Scientist: Which surface of this bacterial heme-binding protein does the antibody Fv cover?

Colleague: Mainly a helix near the N-terminus, with both hydrophobic and charged side chains, and a neighbouring helix and loop near the C-terminus. The structures and the direction of every binding change are computed predictions, unconfirmed by measurement.

Scientist: Here are the sequences, numbered sequentially along each chain rather than by an antibody scheme.

Target: MKNLTLITAQELLARGVDLMRHYPGKAACFSVCDQYGFLISFWRMDDAPVRSIQLAQQKAYTCARIGSGTDAFLARLRREDIPIAYFCDPLLTALPGGAVLHGGQGNVIGGVGVSGLAPDEDQAIANKLAGSISGSGIEQT

Starting Fv: VH: QVQLVQSGAEVKKPGSSVKVSCKASGGTFISDITHWVRQAPGQGLEWIGRINTLYDLTNYNQKFKGRATITADKSTSTAYMELSSLRSEDTAVYYCARPGFLRPGTLDYWGQGTLVTVSS VL: QIQLTQSPSSLSASVGDRVTITCSASSSIKIIYWYQQKPGKAPKAWIYYTDLLESGVPSRFSGSGSGTDYTLTISSLQPEDFATYYCQQENIFLLTFGGGTKVEIK

Modelled complex:
């Protein structure tokens, strides 16, 4: 089983910052964690909102621990009428902006979180970053 | 301003090898990644592989595994691509290309190209 | 490995025409890049992340698409748009180019 590497995480974060050219004058935080939810790498753009620092990390964490994007997690909590506190994990967030990173066998290898824009915009960026990793294309030599 | 300058045109016989160089100069906002792309006469672009010199990691198009070798010399800011067991189908212009700083998915800077002709 | 199929392989159009180039992936992808190449020159980055124009690219160009189907559109073709356009997909470490679409002015 191949684990998400630091170099892959840093290339994802660079892509996130590059995508912010589409949002002139805005700033965000980007976080990548491993399959267990432990932080691998985090980047904060200059002038990103302070609240985004923790939220980006929580979005990535949630994706790894729950196995779904945070937008899908929010939809699930509403559909099942379950308060997020029942999961007994204060690091979870249902705020959209997180996407799951999948490996070559479709398994969860990590999560990516984006915070600083509107929730649907954060989610769109997170989805694009997760899409930069095709399931079968992660090779290390 | 970033410049990528490649070695000159080469004529090679089938079965031999070629090593093309690519020297970067003039910029501080360029990635540690060098890609190699070729284009046969009248044909499209074909990716050969890349090197990330920060971690000394290489990745190859499966088509070229076993024949292509990509290396770099950090002290001279020069990348190299060597292609062995040359065939007439390897006749092409070979480009190096490098992303800009924090833009690893985009090939921002391109060398002038090196024509490699394989004929008997 | 993902294959990219561009169509048409070539086209002829008049100045002022709307031109659309397609790029189809063998499996679902999230983003695509576009390059412009003029004869005898190296390619230039043109559109990144599917729909974002590189600096200096005229606003008559646009990109769109999702899943397996992506397009580059020129709303009103100009003489300087005569070139070959390539789509490109990447999976962080691995790149794939489409076969190219040559745009010729009638």
């Amino acid at each position: 089983m191949k684990n998400l590497t630091l170099i892959t995480a840093q290339e994802l974060l660079a892509r996130g910052v590059d995508l912010m050219r589409h949002y002139p004058g805005k700033a965000a935080c980007f976080s990548v964690c491993d399959q267990y939810g432990f932080l691998i790498s985090f980047w904060r753009m200059d002038d990103a909102p302070v609240r985004s620092i923790q939220l980006a990390q929580q979005k990535a964490y949630t994706c790894a621990r729950i196995g779904s994007g945070t937008d899908a997690f929010l939809a699930r909590l509403r559909r099942e009428d379950i308060p997020i506190a029942y999961f007994c994990d204060p690091l979870l967030t249902a705020l959209p902006g997180g996407a799951v990173l999948h490996g070559g066998q479709g398994n969860v290898i990590g999560g990516v979180g984006v915070s600083g824009l509107a929730p649907d915009e954060d989610q769109a960026i997170a989805n694009k970053l997760a899409g930069s990793i095709s399931g079968s294309g992660i090779e290390q030599t | 301003q970033v410049q990528l300058v490649q070695s000159g045109a080469e004529v090679k016989k089938p079965g031999s090898s070629v090593k093309v160089s690519c020297k970067a100069s003039g910029g501080t906002f360029i990635s540690d990644i060098t890609h190699w792309v070729r284009q046969a006469p009248g044909q499209g672009l074909e990716w050969i592989g890349r090197i990330n010199t920060l971690y000394d990691l290489t990745n190859y198009n499966q088509k070229f595994k076993g024949r292509a070798t990509i290396t770099a010399d950090k002290s001279t800011s020069t990348a190299y691509m060597e292609l062995s067991s040359l065939r007439s189908e390897d006749t092409a212009v070979y480009y190096c290309a490098r992303p800009g700083f924090l833009r690893p998915g985009t090939l921002d800077y391109w060398g002038q190209g090196t024509l490699v002709t394989v004929s008997s | 490995q993902i294959q990219l199929t561009q169509s048409p392989s070539s086209l002829s159009a008049s100045v002022g025409d709307r031109v659309t180039i397609t790029c189809s992936a063998s499996s679902s992808i999230k983003i695509i890049y576009w390059y412009q190449q003029k004869p005898g020159k190296a390619p230039k980055a043109w559109i990144y992340y599917t729909d974002l124009l590189e600096s200096g690219v005229p606003s008559r160009f646009s990109g769109s698409g999702s899943g397996t189907d992506y397009t580059l559109t020129i709303s009103s073709l100009q003489p300087e748009d005569f070139a070959t356009y390539y789509c490109q997909q990447e999976n962080i470490f691995l790149l794939t180019f489409g076969g190219g679409t040559k745009v010729e002015i009638k």

The first step is light-chain I31E. Ile31, in CDR-L1, rests against target Lys128. What does glutamate do there?

Colleague: It is predicted to be strongly deleterious, and no reliable binding pose emerges. Pairing with the lysine looks plausible, but the site may need nonpolar contact more than a countercharge.

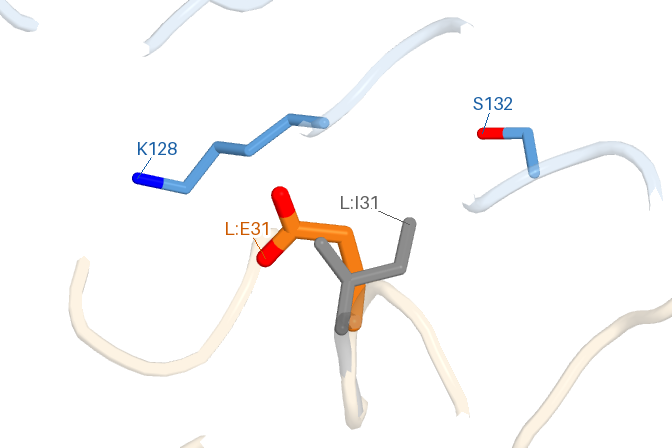
Light-chain I31E, laid onto the earlier pose beside target Lys128 and Ser132, with the old side chain gray, the new one orange and target residues blue. These views use one predicted model apiece and draw its polar contacts as dashes; the text counts only contacts that most of the models share.

Scientist: Back on the starting baseline, heavy-chain Arg103 in CDR-H3 forms a salt bridge with target Asp18 but also lies against positively charged target Arg21. What about R103E?

Colleague: The reversal is predicted to be highly deleterious. The pose is uncertain, but glutamate presumably replaces the salt bridge with repulsion from Asp18, outweighing any attraction to Arg21.

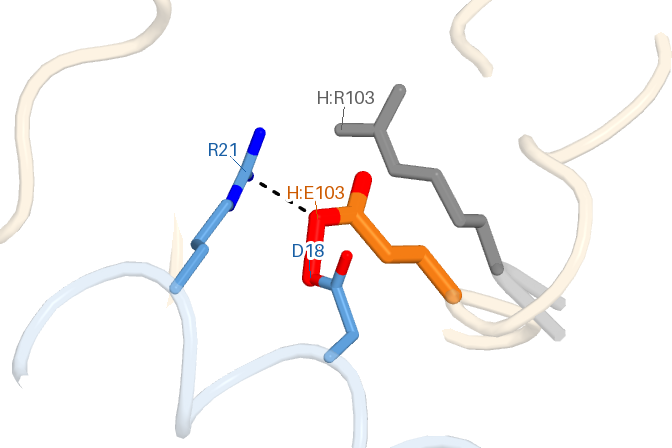
Heavy-chain R103E with target Asp18 and Arg21.

Scientist: Next come heavy-chain R50Y and light-chain L52H together. Arg50, in CDR-H2, makes a salt bridge to target Glu11, and Leu52, in CDR-L2, touches target His22.

Colleague: The pair is predicted to be strongly deleterious, with no dependable pose. Losing the salt bridge is a plausible cause, but the two mutations' effects cannot be separated.

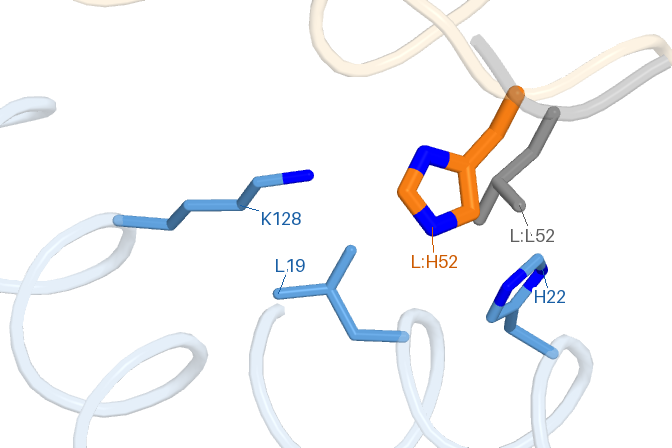
Light-chain L52H with target Leu19, His22 and Lys128.

Scientist: And heavy-chain Y55R? Tyr55, in CDR-H2, lies on target Ile7 and hydrogen-bonds to target Gln10.

Colleague: That is predicted to be deleterious. The Fv cannot be placed with confidence; a flexible, charged side chain probably covers Ile7 less well than a ring.

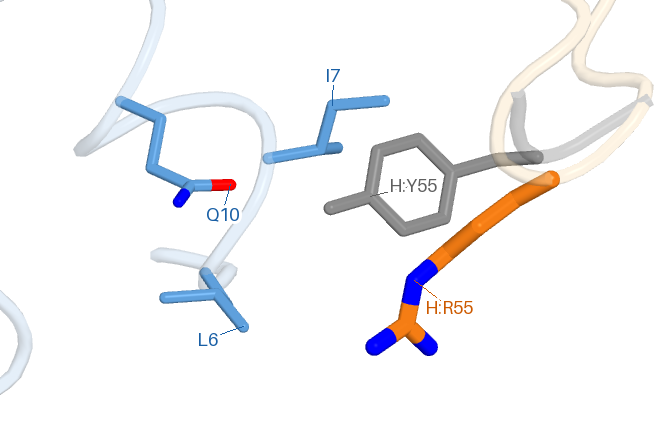
Heavy-chain Y55R with target Leu6, Ile7 and Gln10.

Scientist: Heavy-chain Ile33, in CDR-H1, only grazes target Glu11. How does I33E fare?

Colleague: It is predicted to be highly deleterious, so the starting design remains the baseline. There is no trustworthy pose to inspect, though an acid beside Glu11 would be expected to repel it.

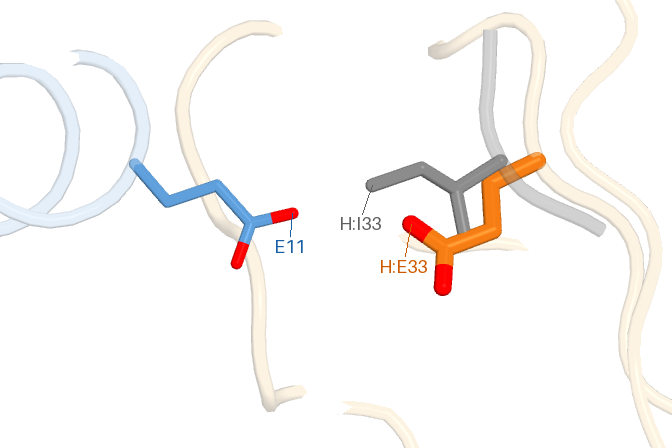
Heavy-chain I33E with target Glu11.

Scientist: Heavy-chain Pro104, in CDR-H3, sits against target Glu11, Ala14 and Arg15. What happens with P104T?

Colleague: This mutation is predicted to be strongly beneficial and enters the baseline. Threonine still touches Glu11 and hydrogen-bonds to both Glu11 and Arg15, with a backbone hydrogen bond to Arg15 as well. Its hydroxyl likely suits these charged neighbours better than proline's nonpolar ring. Elsewhere, heavy-chain Leu102 reaches target Val17, and light-chain Tyr48 trades contact with target Arg21 for a hydrogen bond to target His22.

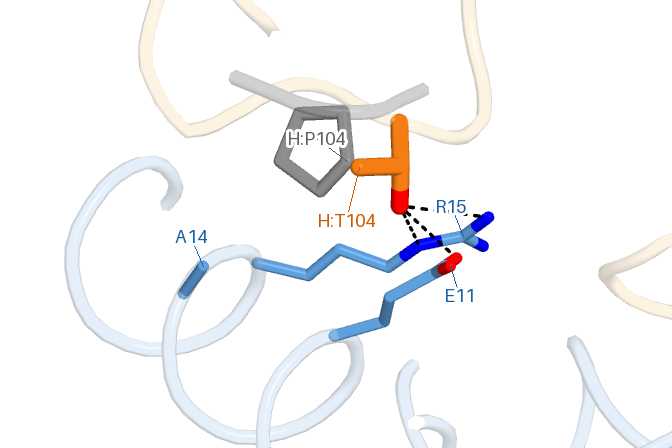
Heavy-chain P104T with target Glu11, Ala14 and Arg15.

Scientist: In that baseline, heavy-chain Asn52 of CDR-H2 lightly brushes target Ile7 and Glu11. What about N52W?

Colleague: Tryptophan is predicted to be strongly deleterious. No convincing pose results, perhaps because the bulky indole has no room against the helix.

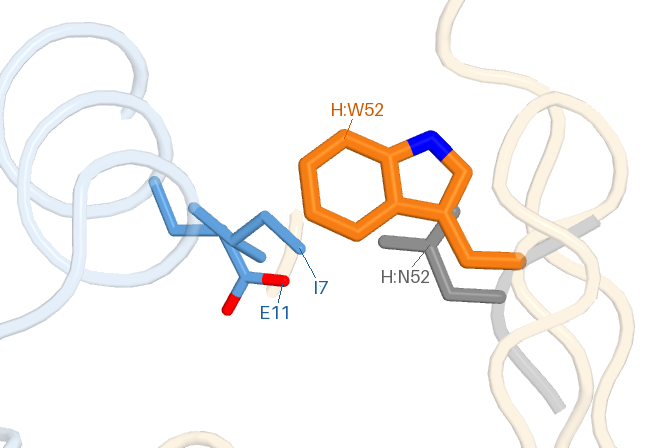
Heavy-chain N52W with target Ile7 and Glu11.

Scientist: Heavy-chain Y55F removes the hydroxyl from the tyrosine that contacts target Ile7 and hydrogen-bonds to target Gln10. What follows?

Colleague: It is predicted to be beneficial and is carried forward. The pose shifts, the ring lies against both Ile7 and Gln10, and heavy-chain Ile33 settles onto target Glu11. The ring's packing apparently matters more than the hydrogen bond.

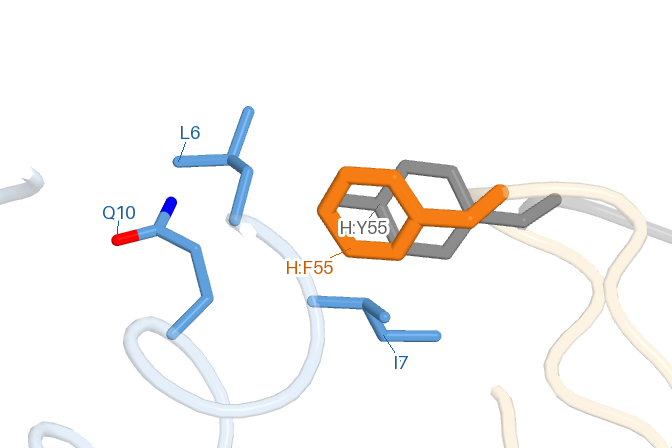
Heavy-chain Y55F with target Leu6, Ile7 and Gln10.

Scientist: The next step combines heavy-chain L57V and light-chain I92F. Leu57, in CDR-H2, touches target Ile7. Ile92, in CDR-L3, touches target Ile133, and their backbones share a hydrogen bond.

Colleague: Together they are predicted to be beneficial, and both join the baseline. Val57 stays on Ile7, while Phe92 keeps the backbone bond and spreads across target Thr8, Gly103, Ile109, Ile133 and Ser134. Heavy-chain Phe55 also reaches target Leu6. Broader aromatic packing may explain the gain, but neither mutation is assessed alone.

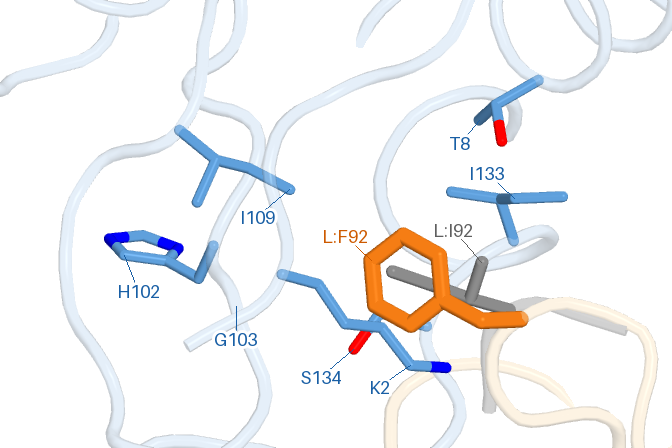
Light-chain I92F with target residues including Thr8, Gly103, Ile109, Ile133 and Ser134.

Scientist: Heavy-chain Leu102, in CDR-H3, nestles against target Ala14, Val17 and Trp43. What does L102G do?

Colleague: It is predicted to be highly deleterious. Glycine only skims target Ala14, Arg15 and Asp18. It probably leaves the hydrophobic patch uncovered and may also loosen the loop.

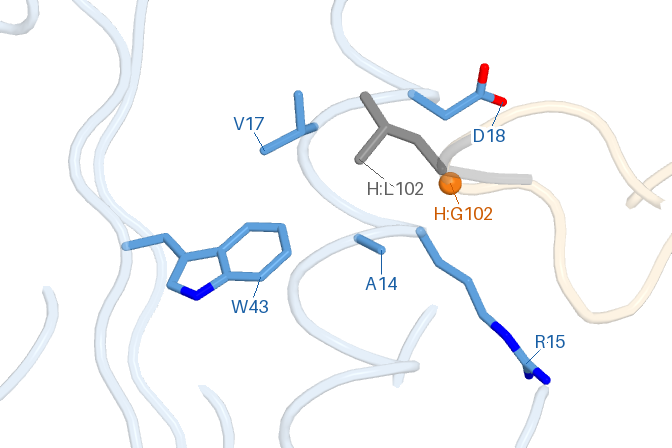
Heavy-chain L102G with target Ala14, Arg15, Val17, Asp18 and Trp43.

Scientist: And light-chain Y33W? Tyr33, in CDR-L1, makes only glancing contact with target Ser132.

Colleague: That is predicted to be neutral, so the baseline keeps tyrosine. Tryptophan meets Ser132 more fully, and light-chain Tyr49 gains contact with target Arg15. The contacts don't explain why this brings no advantage.

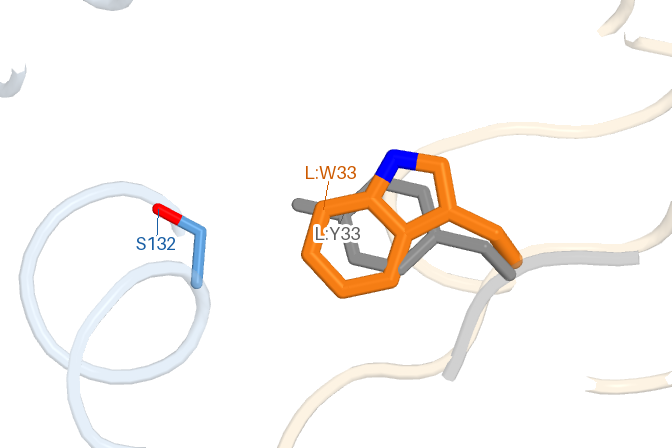
Light-chain Y33W with target Ser132.

Scientist: What about light-chain I31W with light-chain Y33N? Ile31 now lies against target Lys128, Gly131 and Ser132, while Tyr33 still just reaches Ser132.

Colleague: The combination is predicted to be strongly deleterious. Trp31 contacts target Arg15, Lys128 and Ser132, while Asn33 has no stable target partner. The pose shifts, and heavy-chain Ile33, Leu102 and Thr104 each lose an interaction with the N-terminal helix. Added bulk may displace the Fv, but losing the tyrosine ring could also matter.

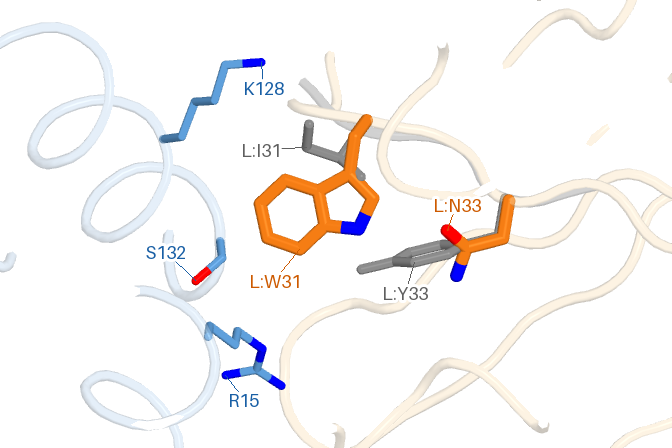
Light-chain I31W and Y33N with target Arg15, Lys128 and Ser132, the old binder laid onto the new pose.

Scientist: Light-chain Phe93, in CDR-L3, contacts target Ile7, Thr8, Glu11 and Ile133. How does F93K compare?

Colleague: Lysine is predicted to be highly deleterious. In a shifted pose it touches target Gly137 instead and forms no salt bridge with Glu11. The ring probably provides a hydrophobic bridge between the two helices that lysine cannot.

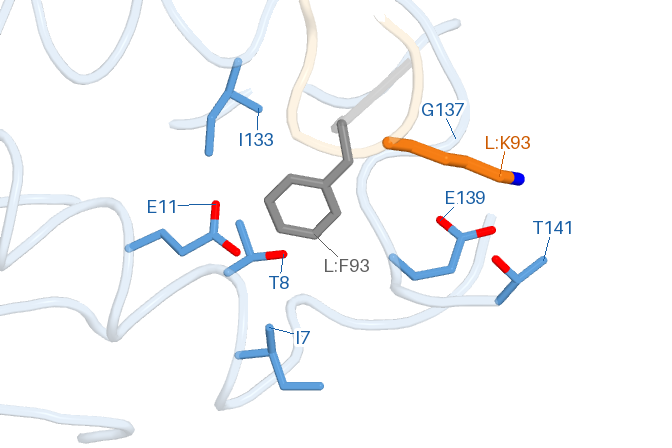
Light-chain F93K with target residues including Ile7, Thr8, Glu11, Ile133 and Gly137.

Scientist: In the same loop, light-chain Glu90 has a salt bridge to target Arg15 and a backbone hydrogen bond with target Gly135. What about E90T?

Colleague: This is predicted to be strongly deleterious. Threonine loses both interactions and scarcely reaches target Arg15 and Ser132. Short and uncharged, it is presumably a poor partner for the arginine.

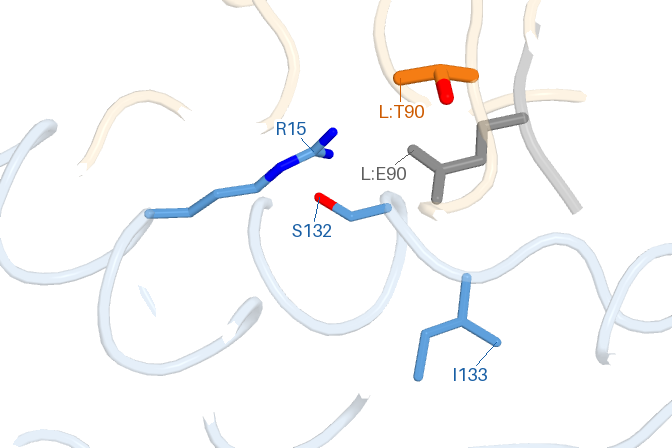
Light-chain E90T with target Arg15, Ser132 and Ile133.

Scientist: Heavy-chain Phe55 now covers target Leu6, Ile7 and Gln10. What happens with F55I?

Colleague: It is predicted to be deleterious, so phenylalanine stays. Isoleucine retains only Ile7, and heavy-chain Ile33 loses its packing against target Glu11. Hydrophobicity alone seems insufficient without the ring's reach and flat face.

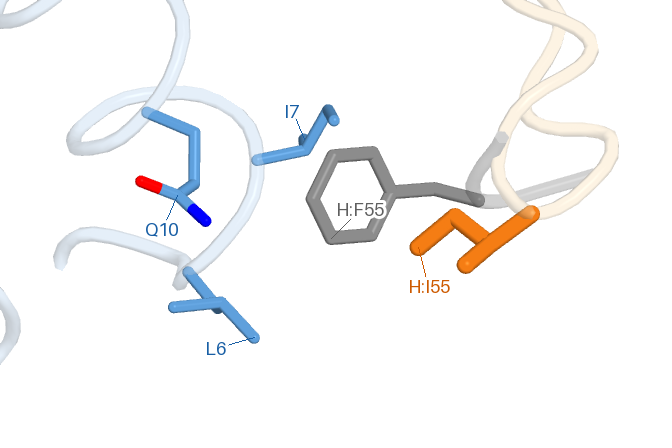
Heavy-chain F55I with target Leu6, Ile7 and Gln10.

Scientist: Which design comes out best overall?

Colleague: The one carrying heavy-chain Y55F, L57V and P104T with light-chain I92F. Relative to the start, this set is predicted to be strongly beneficial, and the interface is modelled with confidence.

Final Fv: VH: QVQLVQSGAEVKKPGSSVKVSCKASGGTFISDITHWVRQAPGQGLEWIGRINTLFDVTNYNQKFKGRATITADKSTSTAYMELSSLRSEDTAVYYCARPGFLRTGTLDYWGQGTLVTVSS VL: QIQLTQSPSSLSASVGDRVTITCSASSSIKIIYWYQQKPGKAPKAWIYYTDLLESGVPSRFSGSGSGTDYTLTISSLQPEDFATYYCQQENFFLLTFGGGTKVEIK

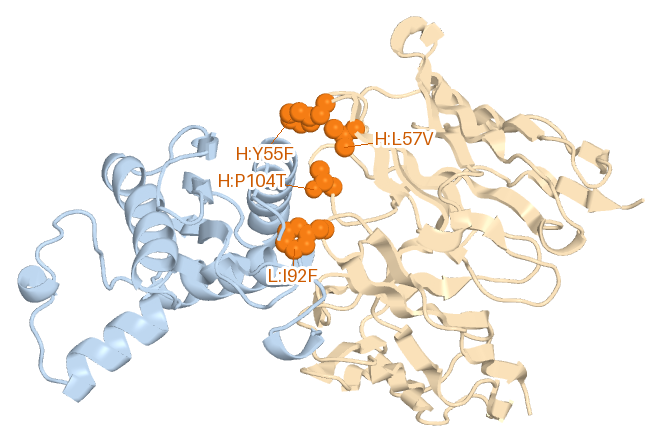
The whole final complex, with the target pale blue, the binder pale orange and side chains that differ from the start as orange spheres.

Scientist: So what does this target want from a binder?

Colleague: The predictions favor hydrophobic packing around a row of matched charges. That means phenylalanine at heavy-chain 55 over target Leu6, Ile7 and Gln10, leucine at heavy-chain 102 against target Val17 and Trp43, and phenylalanine at light-chain 93 between the helices. Light-chain Phe92 extends the packing, though it is supported only together with heavy-chain Val57.

For the charges, they favor heavy-chain Arg103 opposite target Asp18, light-chain Glu90 opposite target Arg15 and, less certainly, heavy-chain Arg50 opposite target Glu11. A small hydrogen-bonding threonine at heavy-chain 104 suits the spot between target Glu11 and Arg15.

They disfavor breaking those salt bridges, replacing nonpolar contacts with charges even near an opposite charge, putting an acid beside target Glu11, and trimming heavy-chain 55 or 102. Tryptophan is disfavored at heavy-chain 52 and possibly at light-chain 31, and at light-chain 33 it adds contact with no predicted gain in binding.